# Antibody Fv designs against a KEOPS complex Pcc1-like subunit

Target, the KEOPS complex Pcc1-like subunit from Archaeoglobales: MKLHSKAEFLIETENPEIIYNSLRIDYNEVRSKAKLYLAKDRLLLRIEAEDLTALRAAINAWLRLIRMCEEVLEVLE

Starting Fv, numbered sequentially along each chain: VH: EVQLQESGPGLVKPGGSLSLSCAASGFTFSDYEMSWVRQTPERGLEWVAYINVKGKPYYAPSTVKGRFTVSRDNAKNTLYLQMNSLTSEDTAVYYCAAGHPGSPSYLEYWGQGTLVTVSS VL: DIQMTQSPASLSASVGDRVTITCRASENYNYLVAWYQQKPGKSPKLLVYNDDTLAEGVPSRFSGSGSGTDFSLTISSLQPEDFATYYCQHAFGHIITFGSGTKLEIK

Predicted starting complex, target first:
Amino acid sequence: MKLHSKAEFLIETENPEIIYNSLRIDYNEVRSKAKLYLAKDRLLLRIEAEDLTALRAAINAWLRLIRMCEEVLEVLE
Amino acid sequence: EVQLQESGPGLVKPGGSLSLSCAASGFTFSDYEMSWVRQTPERGLEWVAYINVKGKPYYAPSTVKGRFTVSRDNAKNTLYLQMNSLTSEDTAVYYCAAGHPGSPSYLEYWGQGTLVTVSS
Amino acid sequence: DIQMTQSPASLSASVGDRVTITCRASENYNYLVAWYQQKPGKSPKLLVYNDDTLAEGVPSRFSGSGSGTDFSLTISSLQPEDFATYYCQHAFGHIITFGSGTKLEIK
């Protein structure tokens, strides 16, 4: 496995359990893999990728998914 | 130097109550999630409760429901555990422990433990 | 009901041996796993957290690995001071569960 780049994000959000349940599936690409954890009242996102280009793409995709979940939850109030 | 010091040992009869305290020093107490963990030779380590930095408590679902209350006083750097309706199954060494709020789910600092004995 | 099965319950090994202790969850969640060492009469000491991150001051002979339901702690070359009981701990949401422990004895 040639995963040379890593990132971890500890994400504070108001509804971490709901976001976790919506996105909990492990997402493995050819050039990256990611895991989402429910760590107490926070989300932990760990991403490993072949290089920085793949890492950046994965980070952007995951942060967009999380933001979309937050926006949906804000509408439902 | 980080220190967590539980209140001294307690002996109580079945059905009784006991309040434990844990004095903290050497770190910014209000930044840390605080936990109670208990231990017996037969059952090993068992998480009892934790309280987050905002003072919201969480309890182990099968062990302590309704009988134990965790609280904190950030001005006194002190963690508390109120234990009611005690049974012999609550006999254990009770540890105070601190988990960093930005580092999920591990217990970085531990006290030396205090023995609680529930016996006739 | 999330259960953690830790094995073996006890283990005899010689100084210099490679030792592996395992912890298995009954359900397939993304757990964060930690490992603790406890010597007789002492409180537990954190060795590894977030599955594979070595705690500060812990010797490099210790390592953690695993994912899904299967996690392990490895000591690459056992030293006399490694006599202890080892506990895994997993967390999922607000639930923290410890394994039953592995007592490591020198042969």

Nothing was measured in the lab, so every structure and effect described here is a computational prediction.

## The heavy-chain loops near target Leu10 and Arg42

The first mutant combined heavy-chain Gly102Leu with light-chain Tyr31Asp. The glycine had grazed target Leu10, and the tyrosine target Tyr37. It ranked level with the starting design and was set aside. Leu102 packed against Leu10, a natural hydrophobic pairing, but this brought no net gain alongside Asp31, which still only brushed Tyr37.

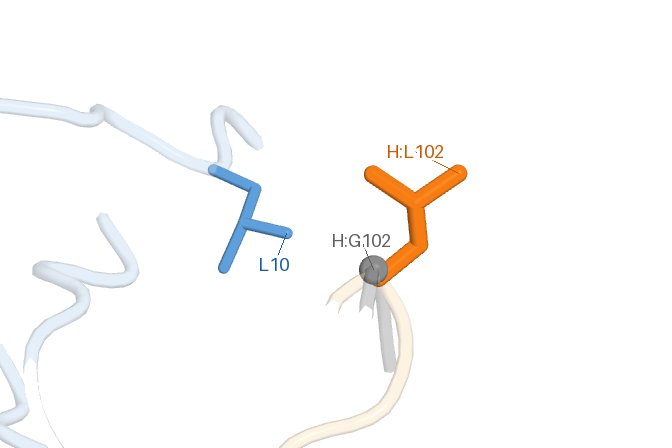
Heavy-chain Gly102Leu beside target Leu10, with the old side chain gray, the new one orange and target residues blue. Each close-up shows one of several predicted models, with close polar atoms joined by dashes; a bond that most other predictions lack is treated as absent in the text.

Heavy-chain Gly102Ala/Ser105Ala replaced the same glycine and a serine that lightly touched target Ala39 and Lys40. The predicted effect was neutral, and the starting design stayed. Ala102 hardly reached Leu10 and Ala105 had no lasting contact, so little seemed to have been gained or lost.

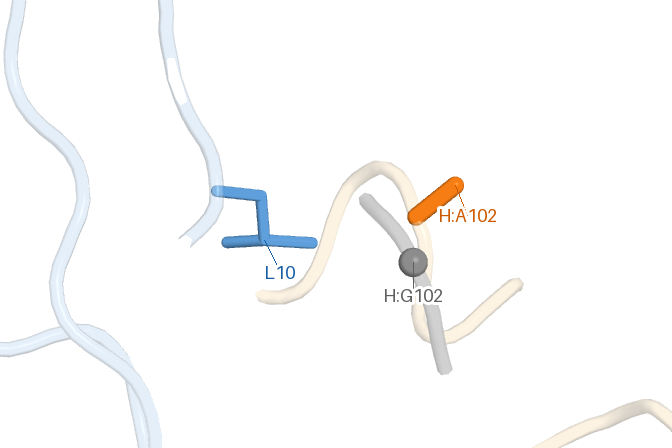
Heavy-chain Gly102Ala beside target Leu10.

Heavy-chain Tyr50His/Gly102Phe altered a tyrosine lying against target Lys40, plus the glycine near target Leu10. This mutant ranked lower than the start. His50 still met Lys40, but Phe102 only skimmed Leu10, and heavy-chain Pro104 lost its packing there. The large ring may have disturbed the loop, or histidine may have covered the lysine less well.

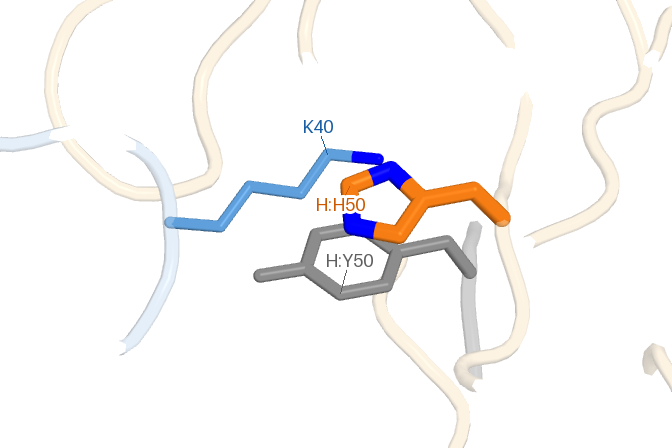
Heavy-chain Tyr50His beside target Lys40.

Two prolines were exchanged in heavy-chain Pro101Phe/Pro104Arg. Pro101 had a backbone hydrogen bond to target Arg42, while Pro104 rested on target Leu10 and Ala39. The predicted effect was negative. Phe101 kept the bond, and Arg104 formed a salt bridge with target Glu8 and packed against Ala39 and Leu44. Losing the Leu10 contact and the prolines' rigidity may have outweighed the new charge pair.

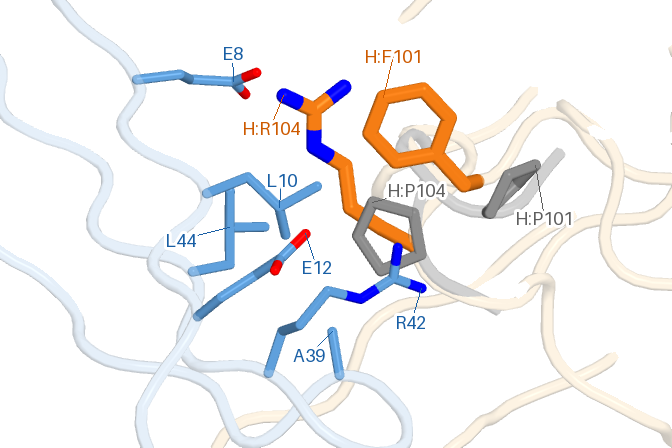
Heavy-chain Pro101Phe/Pro104Arg among target Glu8, Leu10, Ala39, Arg42 and Leu44.

## The light-chain loops along target Tyr37 to Lys40

In light-chain Leu32Trp/Gly93Tyr, the original leucine sat against target Tyr37, Ala39 and Leu44, and the glycine made backbone-to-backbone hydrogen bonds with target Leu38 and Lys40. The mutant was expected to be a weaker binder than the start. It could not be placed reliably on the target, so no contacts explained the drop, though tryptophan might have been too bulky for the leucine's site.

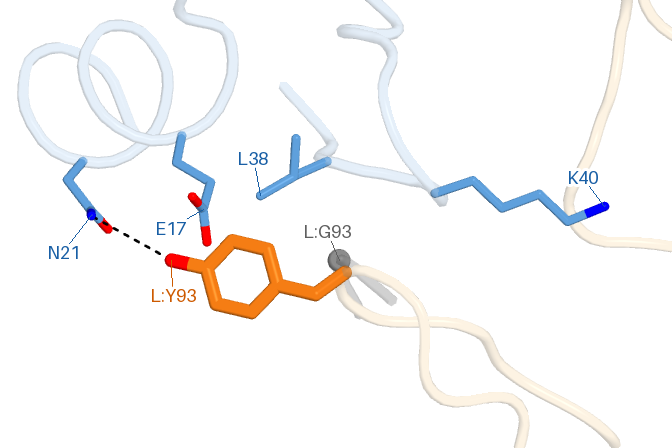
Light-chain Gly93Tyr near target Glu17, Leu38 and Lys40.

Light-chain Tyr31Ile/Ile95Thr changed the tyrosine at the edge of target Tyr37 and an isoleucine with no consistent target contact. It ranked higher and became the best design so far, carrying both changes forward. Neither new residue touched the target more than its predecessor. Heavy-chain Pro104 gained packing on target Arg42, while heavy-chain Glu33 lost its salt bridge to that arginine. The contacts offered no clear explanation, and the benefit may have come indirectly through loop shape.

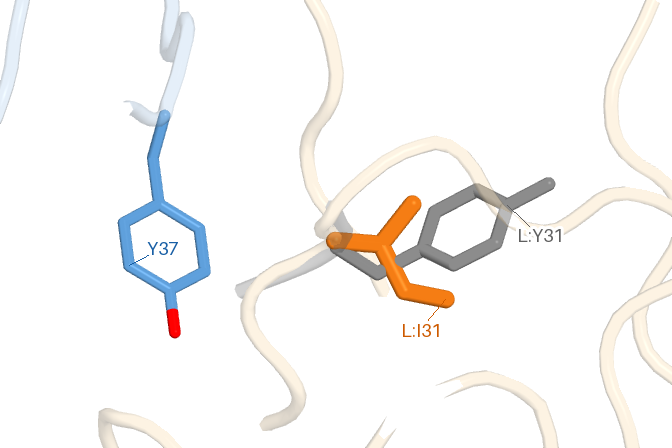
Light-chain Tyr31Ile beside target Tyr37.

## The CDR3 loops around target Ala39 and Lys40

Heavy-chain Ser105Trp came with light-chain Ile96Gly, at positions that had brushed target Ala39 and Lys40, respectively. Against the best design so far, the predicted effect was negative. Trp105 packed on both target residues and the heavy-chain Glu33 bridge to target Arg42 returned, but Gly96 lost contact. Heavy-chain Pro104 traded packing on Lys40 for a backbone hydrogen bond. Crowding by tryptophan or a loop loosened by glycine could have been responsible.

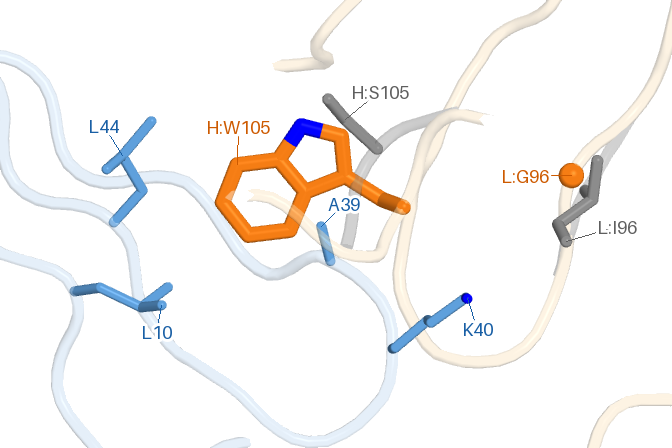
Heavy-chain Ser105Trp and light-chain Ile96Gly near target Leu10, Ala39, Lys40 and Leu44.

The next mutant paired heavy-chain Pro101Tyr with light-chain Ala91Val. By then the proline only grazed target Leu10 and Arg42, and the alanine target Leu38 and Ala39. Expected to be a stronger binder, it took over as the best design so far with both changes. Tyr101 made a backbone hydrogen bond to Arg42, and Val91 packed against Ala39 and Lys40, plausibly filling space that alanine had left empty. Heavy-chain Glu33 regained its Arg42 salt bridge as Pro104 moved off that residue, and light-chain Asn30 and Leu32 added packing on target Lys35 and Arg46, respectively. The two changes' shares could not be separated.

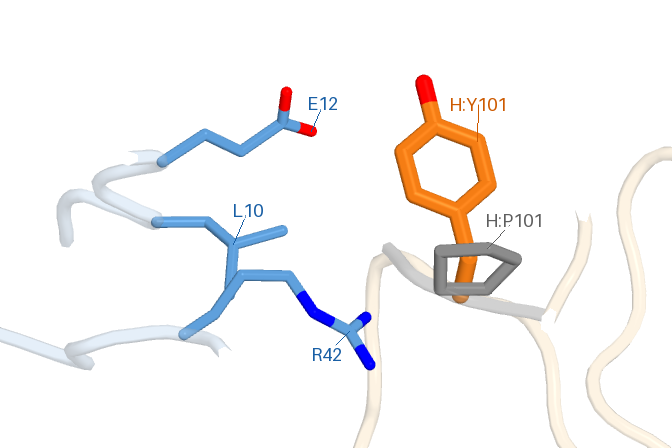
Heavy-chain Pro101Tyr near target Leu10, Glu12 and Arg42.

## Side chains near target Tyr20, Leu38 and Lys40

Light-chain Ile31Ala/Phe92Tyr shortened the residue skirting target Tyr37 and added a hydroxyl to the ring lying on target Tyr20. The mutant ranked below the best design so far. Tyr92 touched Leu38 as well as Tyr20, and Ala31 remained peripheral, but the recently gained packing on target Lys35 and Arg46 disappeared. Either change might have shifted the light-chain CDR1 loop.

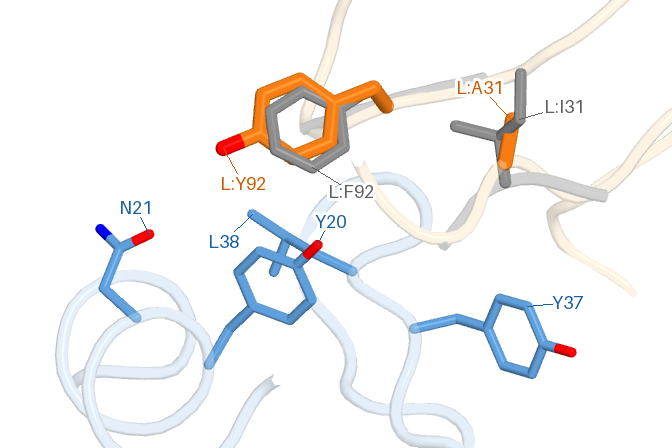
Light-chain Ile31Ala/Phe92Tyr near target Tyr20, Leu38 and Tyr37.

Heavy-chain Tyr50Val/Tyr101Phe replaced the tyrosine covering target Lys40 and the one whose backbone bonded to target Arg42. Predicted binding weakened. Phe101 preserved the bond, whereas Val50 scarcely reached Lys40. A broad ring suits the long hydrocarbon stem of lysine, so losing that cover was a likely cost, although the missing hydroxyl at 101 could also have mattered.

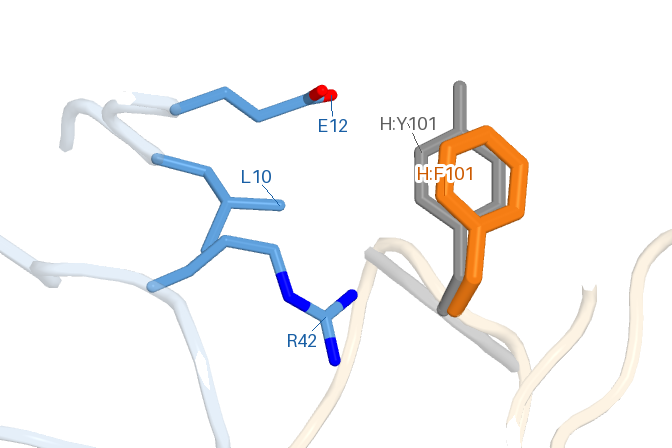
Heavy-chain Tyr101Phe near target Leu10, Glu12 and Arg42.

Heavy-chain Leu107Phe, at a position without a stable target contact, was combined with light-chain Gly93Phe, where the backbone bonded to target Leu38 and Lys40. The ranking hardly moved, and neither change was kept. Phe107 stayed off the target, while Phe93 retained both bonds and packed on target Glu17 and Leu38. Position 93 evidently had room for a ring, casting more suspicion on Trp32 in the earlier Leu32Trp/Gly93Tyr mutant.

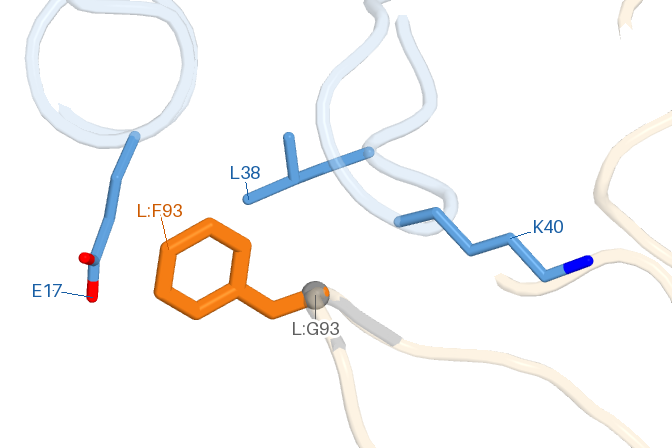
Light-chain Gly93Phe among target Glu17, Leu38 and Lys40.

Light-chain Phe92Tyr/Ile96Tyr revisited the ring on target Tyr20 and enlarged the isoleucine that just reached target Lys40. The predicted effect was negative. Tyr96 packed against Lys40 and hydrogen-bonded to it, and Tyr92 again added Leu38. As in the previous Tyr92 mutant, however, light-chain Asn30 lost its packing on target Lys35.

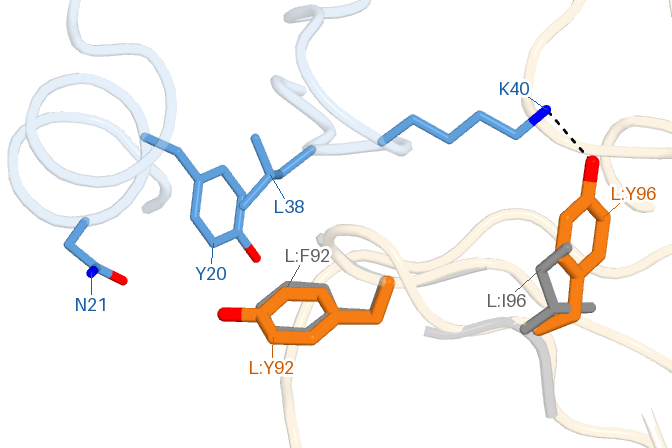
Light-chain Phe92Tyr/Ile96Tyr near target Tyr20, Leu38 and Lys40.

Light-chain Ile96Tyr, beside target Lys40, was then paired with heavy-chain Tyr58His, where the tyrosine had no persistent target contact. This mutant roughly tied with the best design so far, which stayed in place. His58 remained away from the target, and Tyr96 repeated its Lys40 contacts without evident benefit. That made Phe92Tyr the likelier liability in the preceding mutant, perhaps because its hydroxyl fitted poorly near Tyr20.

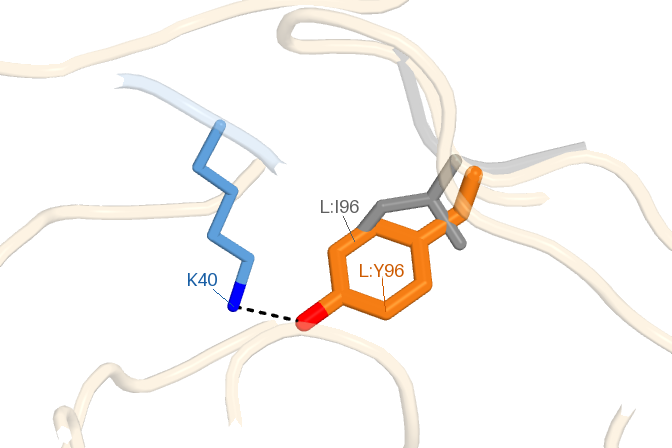
Light-chain Ile96Tyr beside target Lys40.

## Light-chain positions 32, 91 and 92

Light-chain Val91Ala/Phe92Arg undid the valine against target Ala39 and Lys40 and replaced the ring on target Tyr20. It was expected to be a weaker binder. Ala91 merely grazed target Leu38, Arg92 still lay on Tyr20, and light-chain Leu32 lost target Arg46. Reduced hydrophobic packing probably hurt, and another positive charge may have been unwelcome on this lysine- and arginine-rich face.

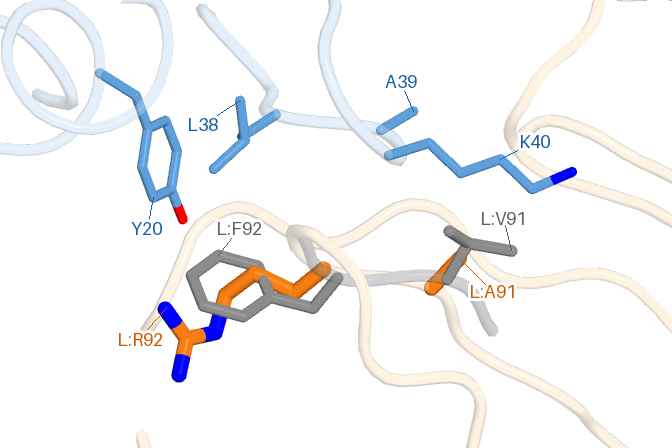
Light-chain Val91Ala/Phe92Arg near target Tyr20, Leu38, Ala39 and Lys40.

Heavy-chain Asn52Tyr accompanied light-chain Leu32Val. The asparagine had only slight contact with target Asp41, while the leucine packed on target Tyr37, Leu44 and Arg46. The pair ranked lower. Tyr52 hydrogen-bonded to Asp41 and packed on it and Lys40, and light-chain Asp51 gained a salt bridge to Arg46. Yet the shorter Val32 no longer reached Leu44, and heavy-chain Glu33 lost its packing on Lys40, losses that may have outweighed the added polar contacts.

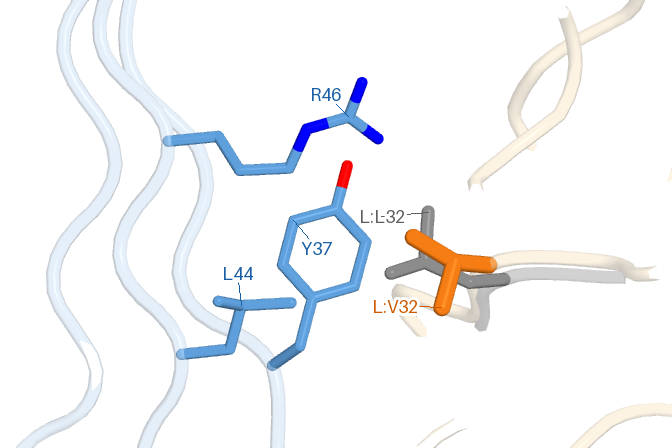
Light-chain Leu32Val beside target Tyr37, Leu44 and Arg46.

Light-chain Leu32Ile/Val91Arg changed that same leucine and the valine resting on target Ala39 and Lys40. The predicted effect was strongly negative, and no dependable bound arrangement emerged. A long, positive arginine in a snug site beside Lys40 was a plausible cause, though isoleucine's different branching could have contributed.

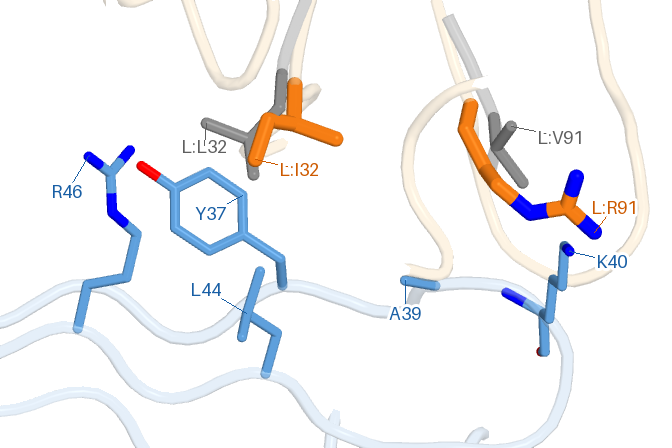
Light-chain Leu32Ile/Val91Arg near target Tyr37, Ala39, Lys40, Leu44 and Arg46.

## The whole interface

The best design overall carried heavy-chain Pro101Tyr and light-chain Tyr31Ile/Ala91Val/Ile95Thr. It ranked far higher than the start, with moderate confidence in its predicted interface.

Final sequences: VH: EVQLQESGPGLVKPGGSLSLSCAASGFTFSDYEMSWVRQTPERGLEWVAYINVKGKPYYAPSTVKGRFTVSRDNAKNTLYLQMNSLTSEDTAVYYCAAGHYGSPSYLEYWGQGTLVTVSS VL: DIQMTQSPASLSASVGDRVTITCRASENYNILVAWYQQKPGKSPKLLVYNDDTLAEGVPSRFSGSGSGTDFSLTISSLQPEDFATYYCQHVFGHTITFGSGTKLEIK

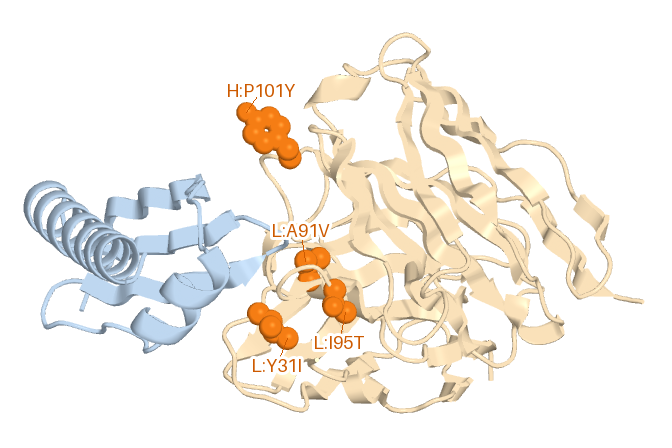
The final complex, with the target pale blue, the binder pale orange and side chains that differ from the start as orange spheres.

The predictions favored a binder built around target Tyr37 to Arg42. Target Lys40 was surrounded by heavy-chain Tyr50 and Pro104 and light-chain Val91 and His94, while acidic heavy-chain Glu33 paired with both Lys40 and Arg42. Backbone hydrogen bonds came from light-chain position 93 and heavy-chain position 101, where the favored design had tyrosine.

Well-fitted hydrophobic side chains were preferred: on the light chain, leucine at 32 against target Tyr37 and Leu44, valine at 91 against Ala39, and phenylalanine at 92 against Tyr20; on the heavy chain, proline at 104 against Leu10. Polar light-chain Asn30 supplied hydrogen bonds to target Asp26 and the Leu36 backbone. Light-chain Ile31 and Thr95 were favored together despite having little target contact.

Although every change was tested in a pair, the predictions argued against replacing light-chain Leu32 or Phe92, shrinking heavy-chain Tyr50, and placing arginine at light-chain 91 or heavy-chain 104. Extra contacts from heavy-chain 52, 102 and 105 or light-chain 93 and 96 brought no net gain, so the predictions favored preserving the existing close packing over adding bulk around it.